# Design review: a minibinder against a bacterial UspA family protein

The target is a bacterial nucleotide-binding protein of the universal stress protein (UspA) family.

Target sequence: MKRILLPIDGSKRSIKSIDLVKTLYKPDQVDVSIILVKEDDGIRSESDYKQIKEETMPFLDEVAGKLEGFNVTKHVRVGNAGEEILKFAESDETDIIIMTKSTRKGWTQMIGSVTAHVVKYAKCIVMIIPE

The site comprises the target's last strand, which is largely hydrophobic, and the helices and loops around it. The binder, an 84-residue miniprotein, pairs its third strand with that strand and rests its second helix alongside.

Starting binder sequence: MSEEEKRRKLEELLRLFLEIAEEYARKTDFEFRIVEVGRRLHAYIKPKGAGPEAINIVVIPAGTDPYDSARTFKRAVEYAIANR

Predicted complex (target, then binder):
């Protein structure tokens, strides 16, 4: 059973990794985790973290629904996106991280800073697909 | 894992990747570039004549099982061809 991690940032483009999973894998071949990382902007109370999760989970429910038939888990984290993705992948023993790349405004870079960080430090396979 | 075992796995992985890349380069208009960066393999999957924005990338850390890695690479190639 392959463990796949899909970082989702709320954009329509980040959902392209869903289509890849459906194209390449049958539901009985993979366990899929979707993770959304909210950037940490300072010290937060426990009620703030609870509210963030409550506000975010309906979106992840919608995304998970696109993978009907698959075993999908949903995860909300607060912190640095690259660090939280890597921490989850290691602790969950992720086999493959699938990310979409994005172009920064005003730059011609093909890989965003989060993707570059994950590629540099991941201990599992990373697949990077075009938007 | 020993340094020699890691090297041997890397060599087997490269052989498997090159066989896959050669097969698809004959059958399609795709180009492949496989480079070692640090202790990782970077495999680039590009439609001929396309810009960098069309490239799919597979990054394989050292010590990954060569056959599992090759299967994943082959799947990535097939995805790129289907979604060009």
């Amino acid at each position: 059973m392959k463990r796949i991690l899909l970082p989702i940032d709320g954009s329509k483009r980040s959902i392209k990794s869903i289509d890849l999973v459906k194209t390449l894998y049958k539901p009985d071949q993979v366990d899929v985790s979707i993770i959304l990382v909210k950037e940490d902007d300072g010290i937060r109370s426990e009620s703030d973290y609870k509210q963030i999760k409550e506000e975010t989970m309906p979106f992840l429910d919608e995304v998970a629904g696109k993978l009907e038939g698959f075993n999908v888990t949903k995860h909300v984290r607060v912190g640095n996106a690259g660090e939280e993705i890597l921490k989850f992948a290691e602790s969950d023993e992720t086999d493959i991280i699938i990310m979409t790349k994005s172009t920064r405004k005003g730059w011609t870079q093909m890989i965003g800073s989060v993707t570059a960080h994950v590629v540099k430090y991941a201990k599992c396979i990373v697949m990077i697909i075009p938007e | 894992m020993s340094e020699e075992e890691k090297r041997r796995k890397l060599e087997e992985l490269l052989r498997l990747f090159l066989e896959i890349a050669e097969e698809y380069a004959r059958k399609t208009d795709f180009e492949f570039r496989i480079v070692e960066v640090g202790r990782r393999l970077h495999a680039y999957i590009k439609p001929k004549g396309a810009g960098p924005e069309a490239i799919n990338i597979v990054v394989i850390p050292a010590g990954t099982d060569p056959y599992d890695s090759a299967r994943t690479f082959k799947r990535a190639v097939e995805y790129a061809i289907a979604n060009r």

All structures and binding effects described here are computed, not observed in experiments. Each step makes a change to the template, meaning the best design so far, and is judged against it.

## The entry to the third strand

Step 1 is Ala54Ser, which according to the structural model increases binding to the target. In the binder loop before the third strand, alanine grazes target Lys101 and Pro130, whereas serine grazes only Pro130. These contacts do not explain the gain, though a hydroxyl may suit a loop open to water. Ser54 enters the template.

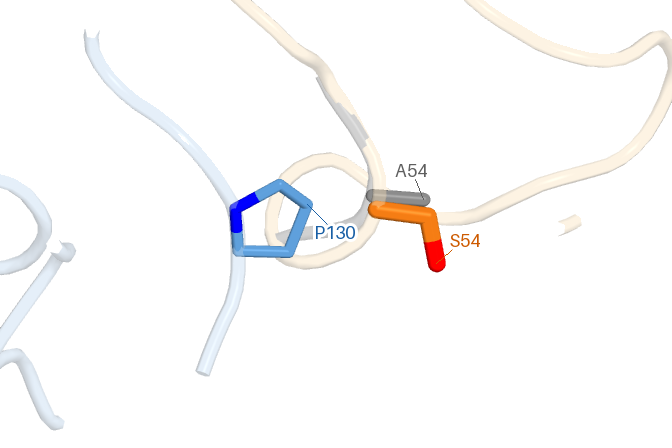
Ala54Ser beside target Pro130, with the old side chain in gray, the new one in orange and target residues in blue. Throughout, dashed lines are the polar contacts of just the one model drawn; a bond that most other predictions lack is treated as absent in the text.

Step 2, Asn56Glu, would on this prediction make binding weaker. Both side chains lie against target Pro130 from the binder's third strand, so no lost contact accounts for the result. Glutamate's extra length or its charge may be unwelcome here. The template keeps Asn56.

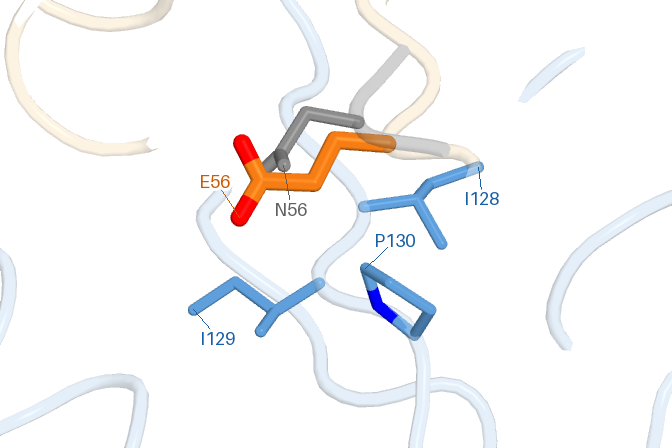
Asn56Glu with target Ile128, Ile129 and Pro130.

## Charged side chains on the second helix and second strand

In step 3, Asp68Asn presumably makes the binder far inferior to the template at binding the target. Asp68, on the binder's second helix, forms a salt bridge with target Lys2; with asparagine, the binder cannot be placed reliably. The two residues are nearly the same shape, which suggests that the negative charge is what matters. Asp68 stays.

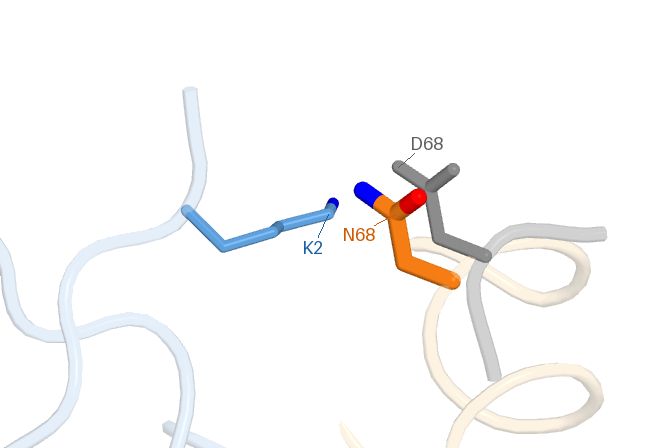
Asp68Asn near target Lys2, with the variant laid onto the earlier design's pose.

Step 4, Arg75Ala, has little predicted effect on binding. Farther along the same helix, arginine rests against target Tyr25. Alanine meets target Leu24 instead, and binder Pro61 picks up target Ile125. Arginine's charge therefore seems dispensable, but the template is unchanged.

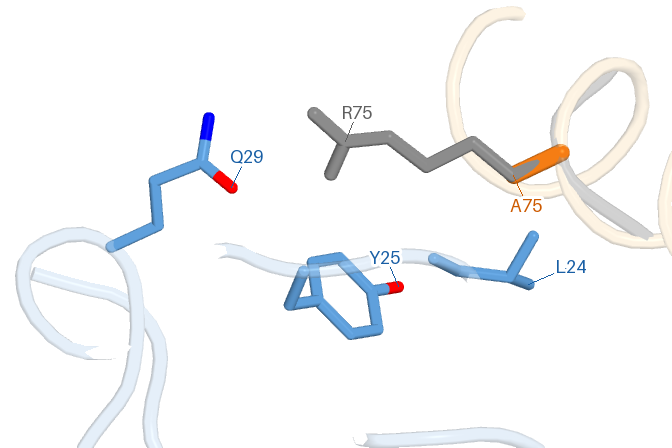
Arg75Ala with target Leu24, Tyr25 and Gln29.

In step 5, the model indicates that Arg40Ile leaves binding essentially unaffected. From the binder's second strand, arginine hydrogen-bonds to the backbone of target Val119, Lys120 and Ala122, while isoleucine only brushes the first two. Hydrogen bonds near solvent often yield little because water is an equally good partner, and that may apply here. Arg40 remains.

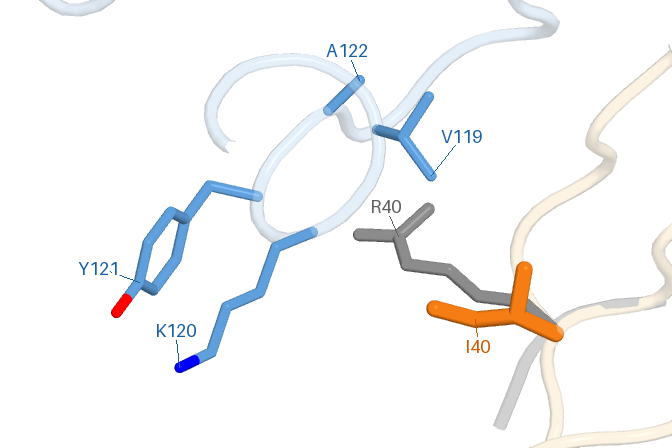
Arg40Ile with target Val119, Lys120, Tyr121 and Ala122.

## The third strand and the loop before it

Step 6, Ile57Asn, is predicted to make binding much weaker. Binder Ile57 engages target Ile128 through both backbone hydrogen bonding and side-chain packing, and the variant has no dependable bound arrangement. Asparagine could in principle pair its backbone in the same way, so the likely cause is a polar amide replacing a hydrophobic, strand-favoring side chain. Ile57 is retained.

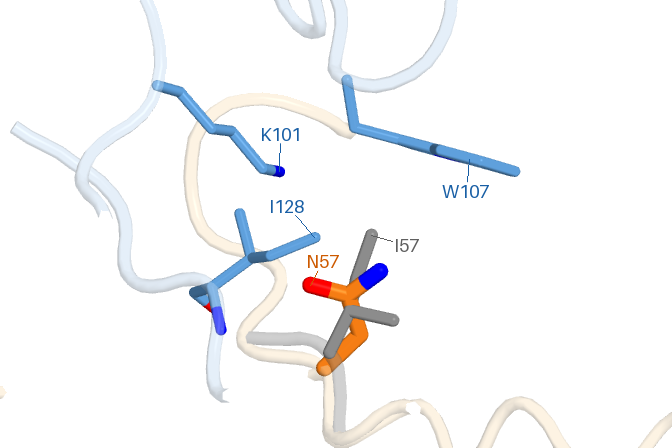
Ile57Asn with target Lys101, Trp107 and Ile128.

In step 7, Pro61Leu presumably leaves the binder far behind the template in binding. Proline ends the binder's third strand and nestles against target Lys123 and Cys124. With leucine, the model finds no convincing placement. The compact ring may fit this target loop while also fixing the binder's local backbone. Pro61 stays.

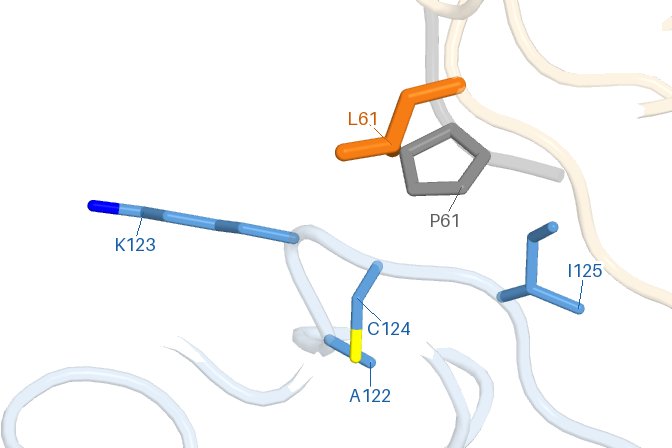
Pro61Leu with target Ala122, Lys123, Cys124 and Ile125.

Step 8, Glu53Ser, has no appreciable effect on computed binding. Either residue in this binder loop makes only glancing contact with target Lys101 and Pro130, so the glutamate apparently draws little benefit from the nearby lysine. The template keeps Glu53.

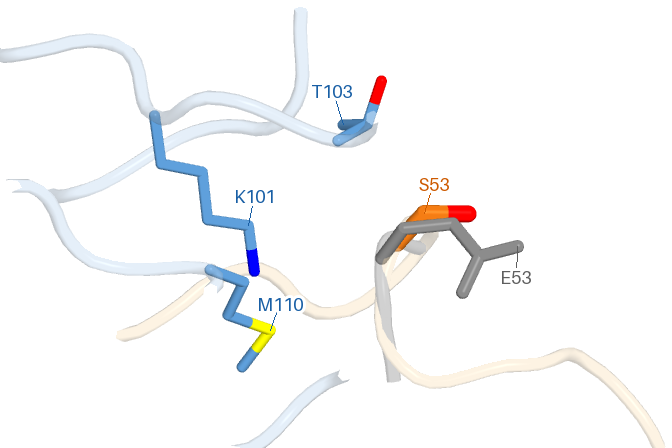
Glu53Ser with target Lys101, Thr103 and Met110.

Step 9 is Ile55Glu, which increases binding in the structural model. This binder loop residue hydrogen-bonds to target Lys101 through its backbone both before and after, while binder Tyr79 loses its packing against target Ile129. No new contact explains the gain. An acidic side chain may suit the lysine's surroundings better than a hydrophobic one, although no salt bridge appears. Glu55 is carried forward.

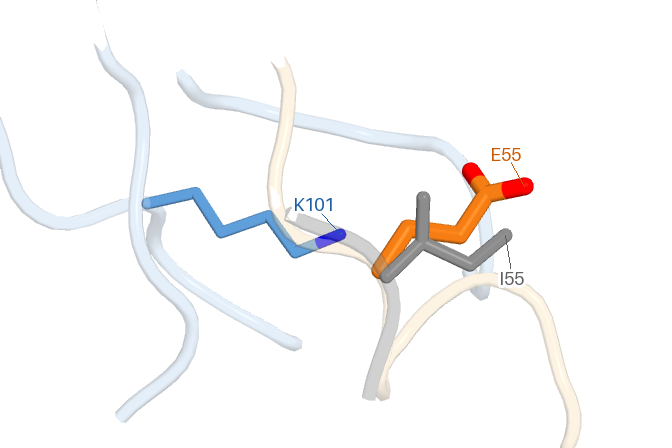
Ile55Glu beside target Lys101.

Step 10, Val59Trp, would on this prediction make binding far weaker. In the binder's third strand, valine sits against target Val119 and shares backbone hydrogen bonding with target Val126. With tryptophan, no trustworthy complex emerges. The large indole probably cannot fit without pushing the paired strands apart. Val59 remains.

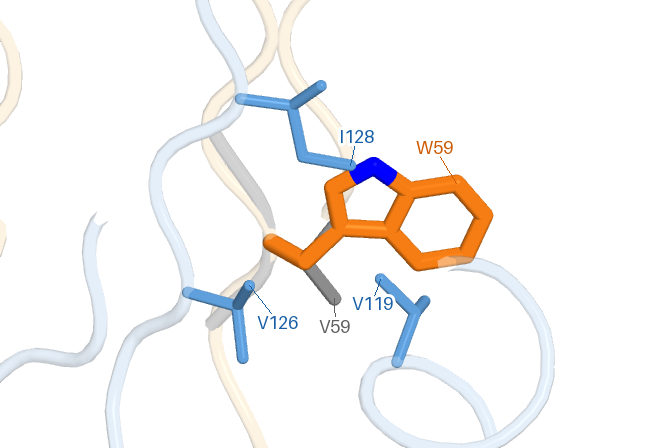
Val59Trp with target Val119, Val126 and Ile128.

## The second helix at target Leu24 and Tyr25

In step 11, Arg75Leu presumably makes the binder superior to the template at binding. In the current template, arginine lies against target Leu24 and Tyr25 and hydrogen-bonds to the Leu24 backbone. Leucine gives up that bond but keeps both packing contacts. It plausibly covers this nonpolar patch without the cost of drawing a charge partly out of water. Leu75 joins the template.

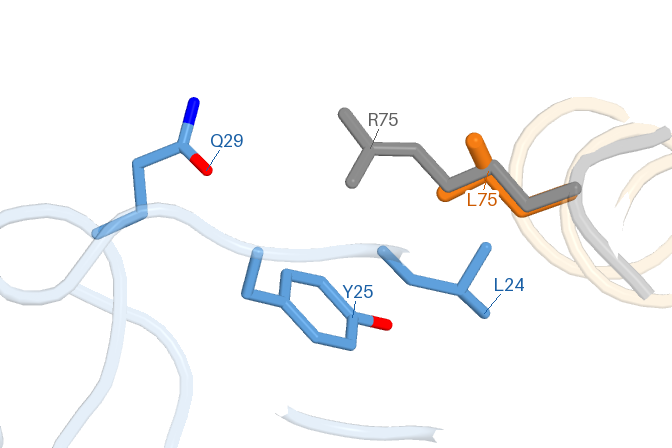
Arg75Leu with target Leu24, Tyr25 and Gln29.

Step 12, Leu75Val, makes about no difference to predicted binding. Valine still reaches target Leu24 and Tyr25. Along the helix, binder Thr72 gains target Ile96 and binder Ala76 gains target Met127, while binder Tyr79 loses target Thr23. Either branched hydrophobic residue seems adequate, whereas alanine, which only matches arginine, may be too small. The template keeps Leu75.

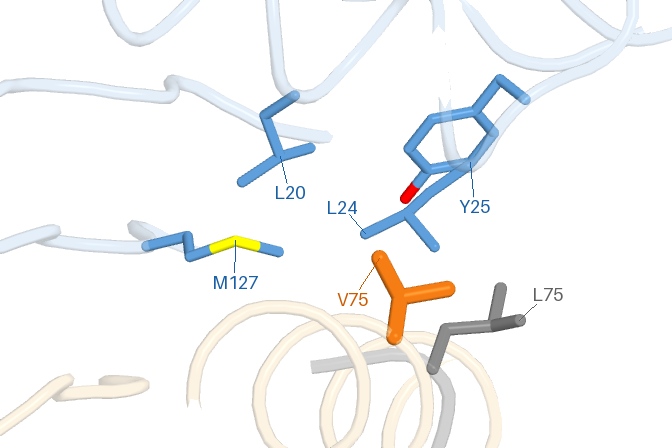
Leu75Val with target Leu20, Leu24, Tyr25 and Met127.

## The two ends of the third strand

In step 13, Asn56Ser increases binding, according to the model. Asparagine here presses against target Ile129 and Pro130, whereas serine only skims these and target Ile128. Elsewhere, binder Ala76 gains packing with target Met127, and binder Tyr79 gains a hydrogen bond to target Asp19. A smaller side chain may let the helix settle more favorably, which also fits the loss with the longer glutamate. Ser56 is carried forward.

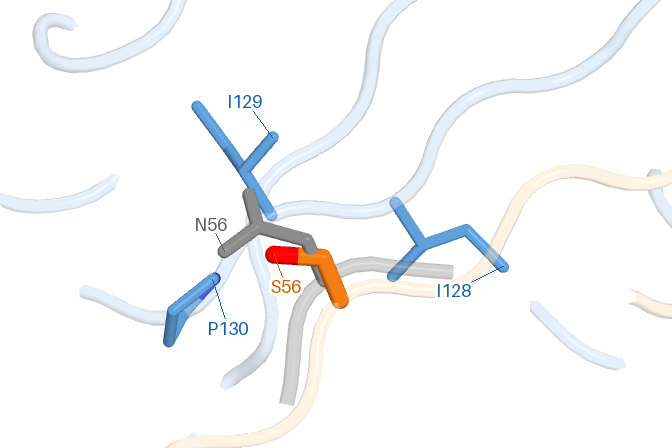
Asn56Ser with target Ile128, Ile129 and Pro130.

Step 14, Glu55Gly, is expected to make binding weaker. The backbone hydrogen bond to target Lys101 survives, and binder Ile57 even gains contact with that lysine, so the contacts do not explain the decline. Glycine may loosen the loop, forfeit a longer-range attraction to the lysine, or both. Glu55 stays.

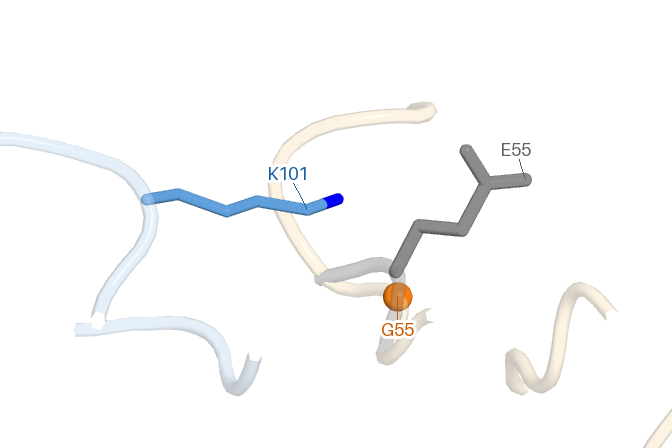
Glu55Gly beside target Lys101.

Step 15 applies Pro61Leu to the updated template and presumably makes it a far inferior binder. Proline's contacts with target Lys123 and Cys124 vanish, leucine finds no lasting partner, and the binder shifts. Binder Val58 now pairs with the backbone of target Ile128, while binder Ile57 and Ile60 meet target Pro130 and Val119, respectively. Binder Pro52 and Glu55 lose their hydrogen bonds to target Lys101, and binder Arg40 leaves target Tyr121. The pattern suggests a strand slipping out of register, and the change is not kept.

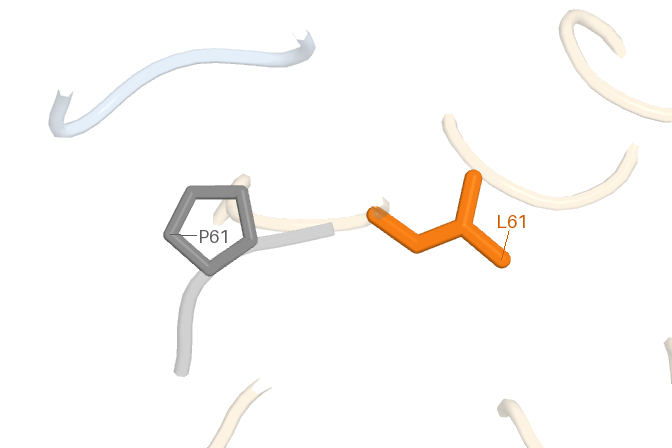
Pro61Leu, with the old binder laid onto the new pose and no target residue close enough to be drawn.

Step 16, Pro61Phe, greatly weakens predicted binding. Phenylalanine lies against target Ile125 instead of Lys123 and Cys124, and the binder again moves. Binder Val58 replaces Ile57 as the backbone partner of target Ile128, and both loop hydrogen bonds to target Lys101 disappear. New contacts, from binder Glu55 to target Pro130 and binder Val59 to target Met127, apparently do not compensate. A similar slip with two larger residues suggests that proline helps set the register. Pro61 is retained.

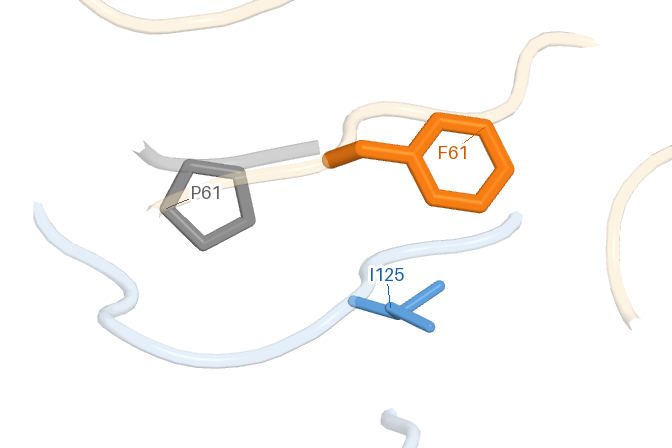
Pro61Phe beside target Ile125, with the old binder laid onto the new pose.

## The whole interface

The best design overall is Ala54Ser+Ile55Glu+Asn56Ser+Arg75Leu, the template since step 13. It is predicted to bind far better than the starting design, and its interface is modelled with confidence.

Final binder sequence: MSEEEKRRKLEELLRLFLEIAEEYARKTDFEFRIVEVGRRLHAYIKPKGAGPESESIVVIPAGTDPYDSARTFKLAVEYAIANR

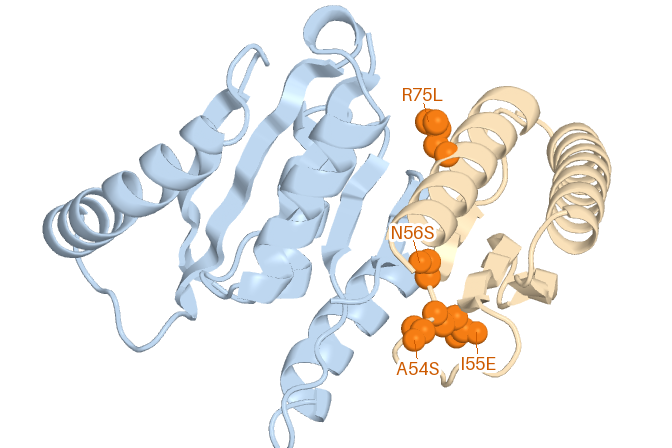
The final complex, with the target in pale blue, the binder in pale orange and the side chains that differ from the start as orange spheres.

The predictions favor a binder strand paired in register with target Val126 and Ile128. That means hydrophobic Ile57, compact Val59 and Pro61 at the strand's end, supported by acidic Asp68 on the binder helix opposite target Lys2. The changes most to avoid are a polar residue at binder position 57, a bulky one at 59 or 61, and loss of the charge at 68.

Around this core, the predictions favor small, polar serine at binder positions 54 and 56, glutamate at 55, and leucine or valine at 75 against target Leu24 and Tyr25. They disfavor glycine at 55 and glutamate at 56. Binder positions 40 and 53 each tolerate the one replacement tried, so their charges appear optional.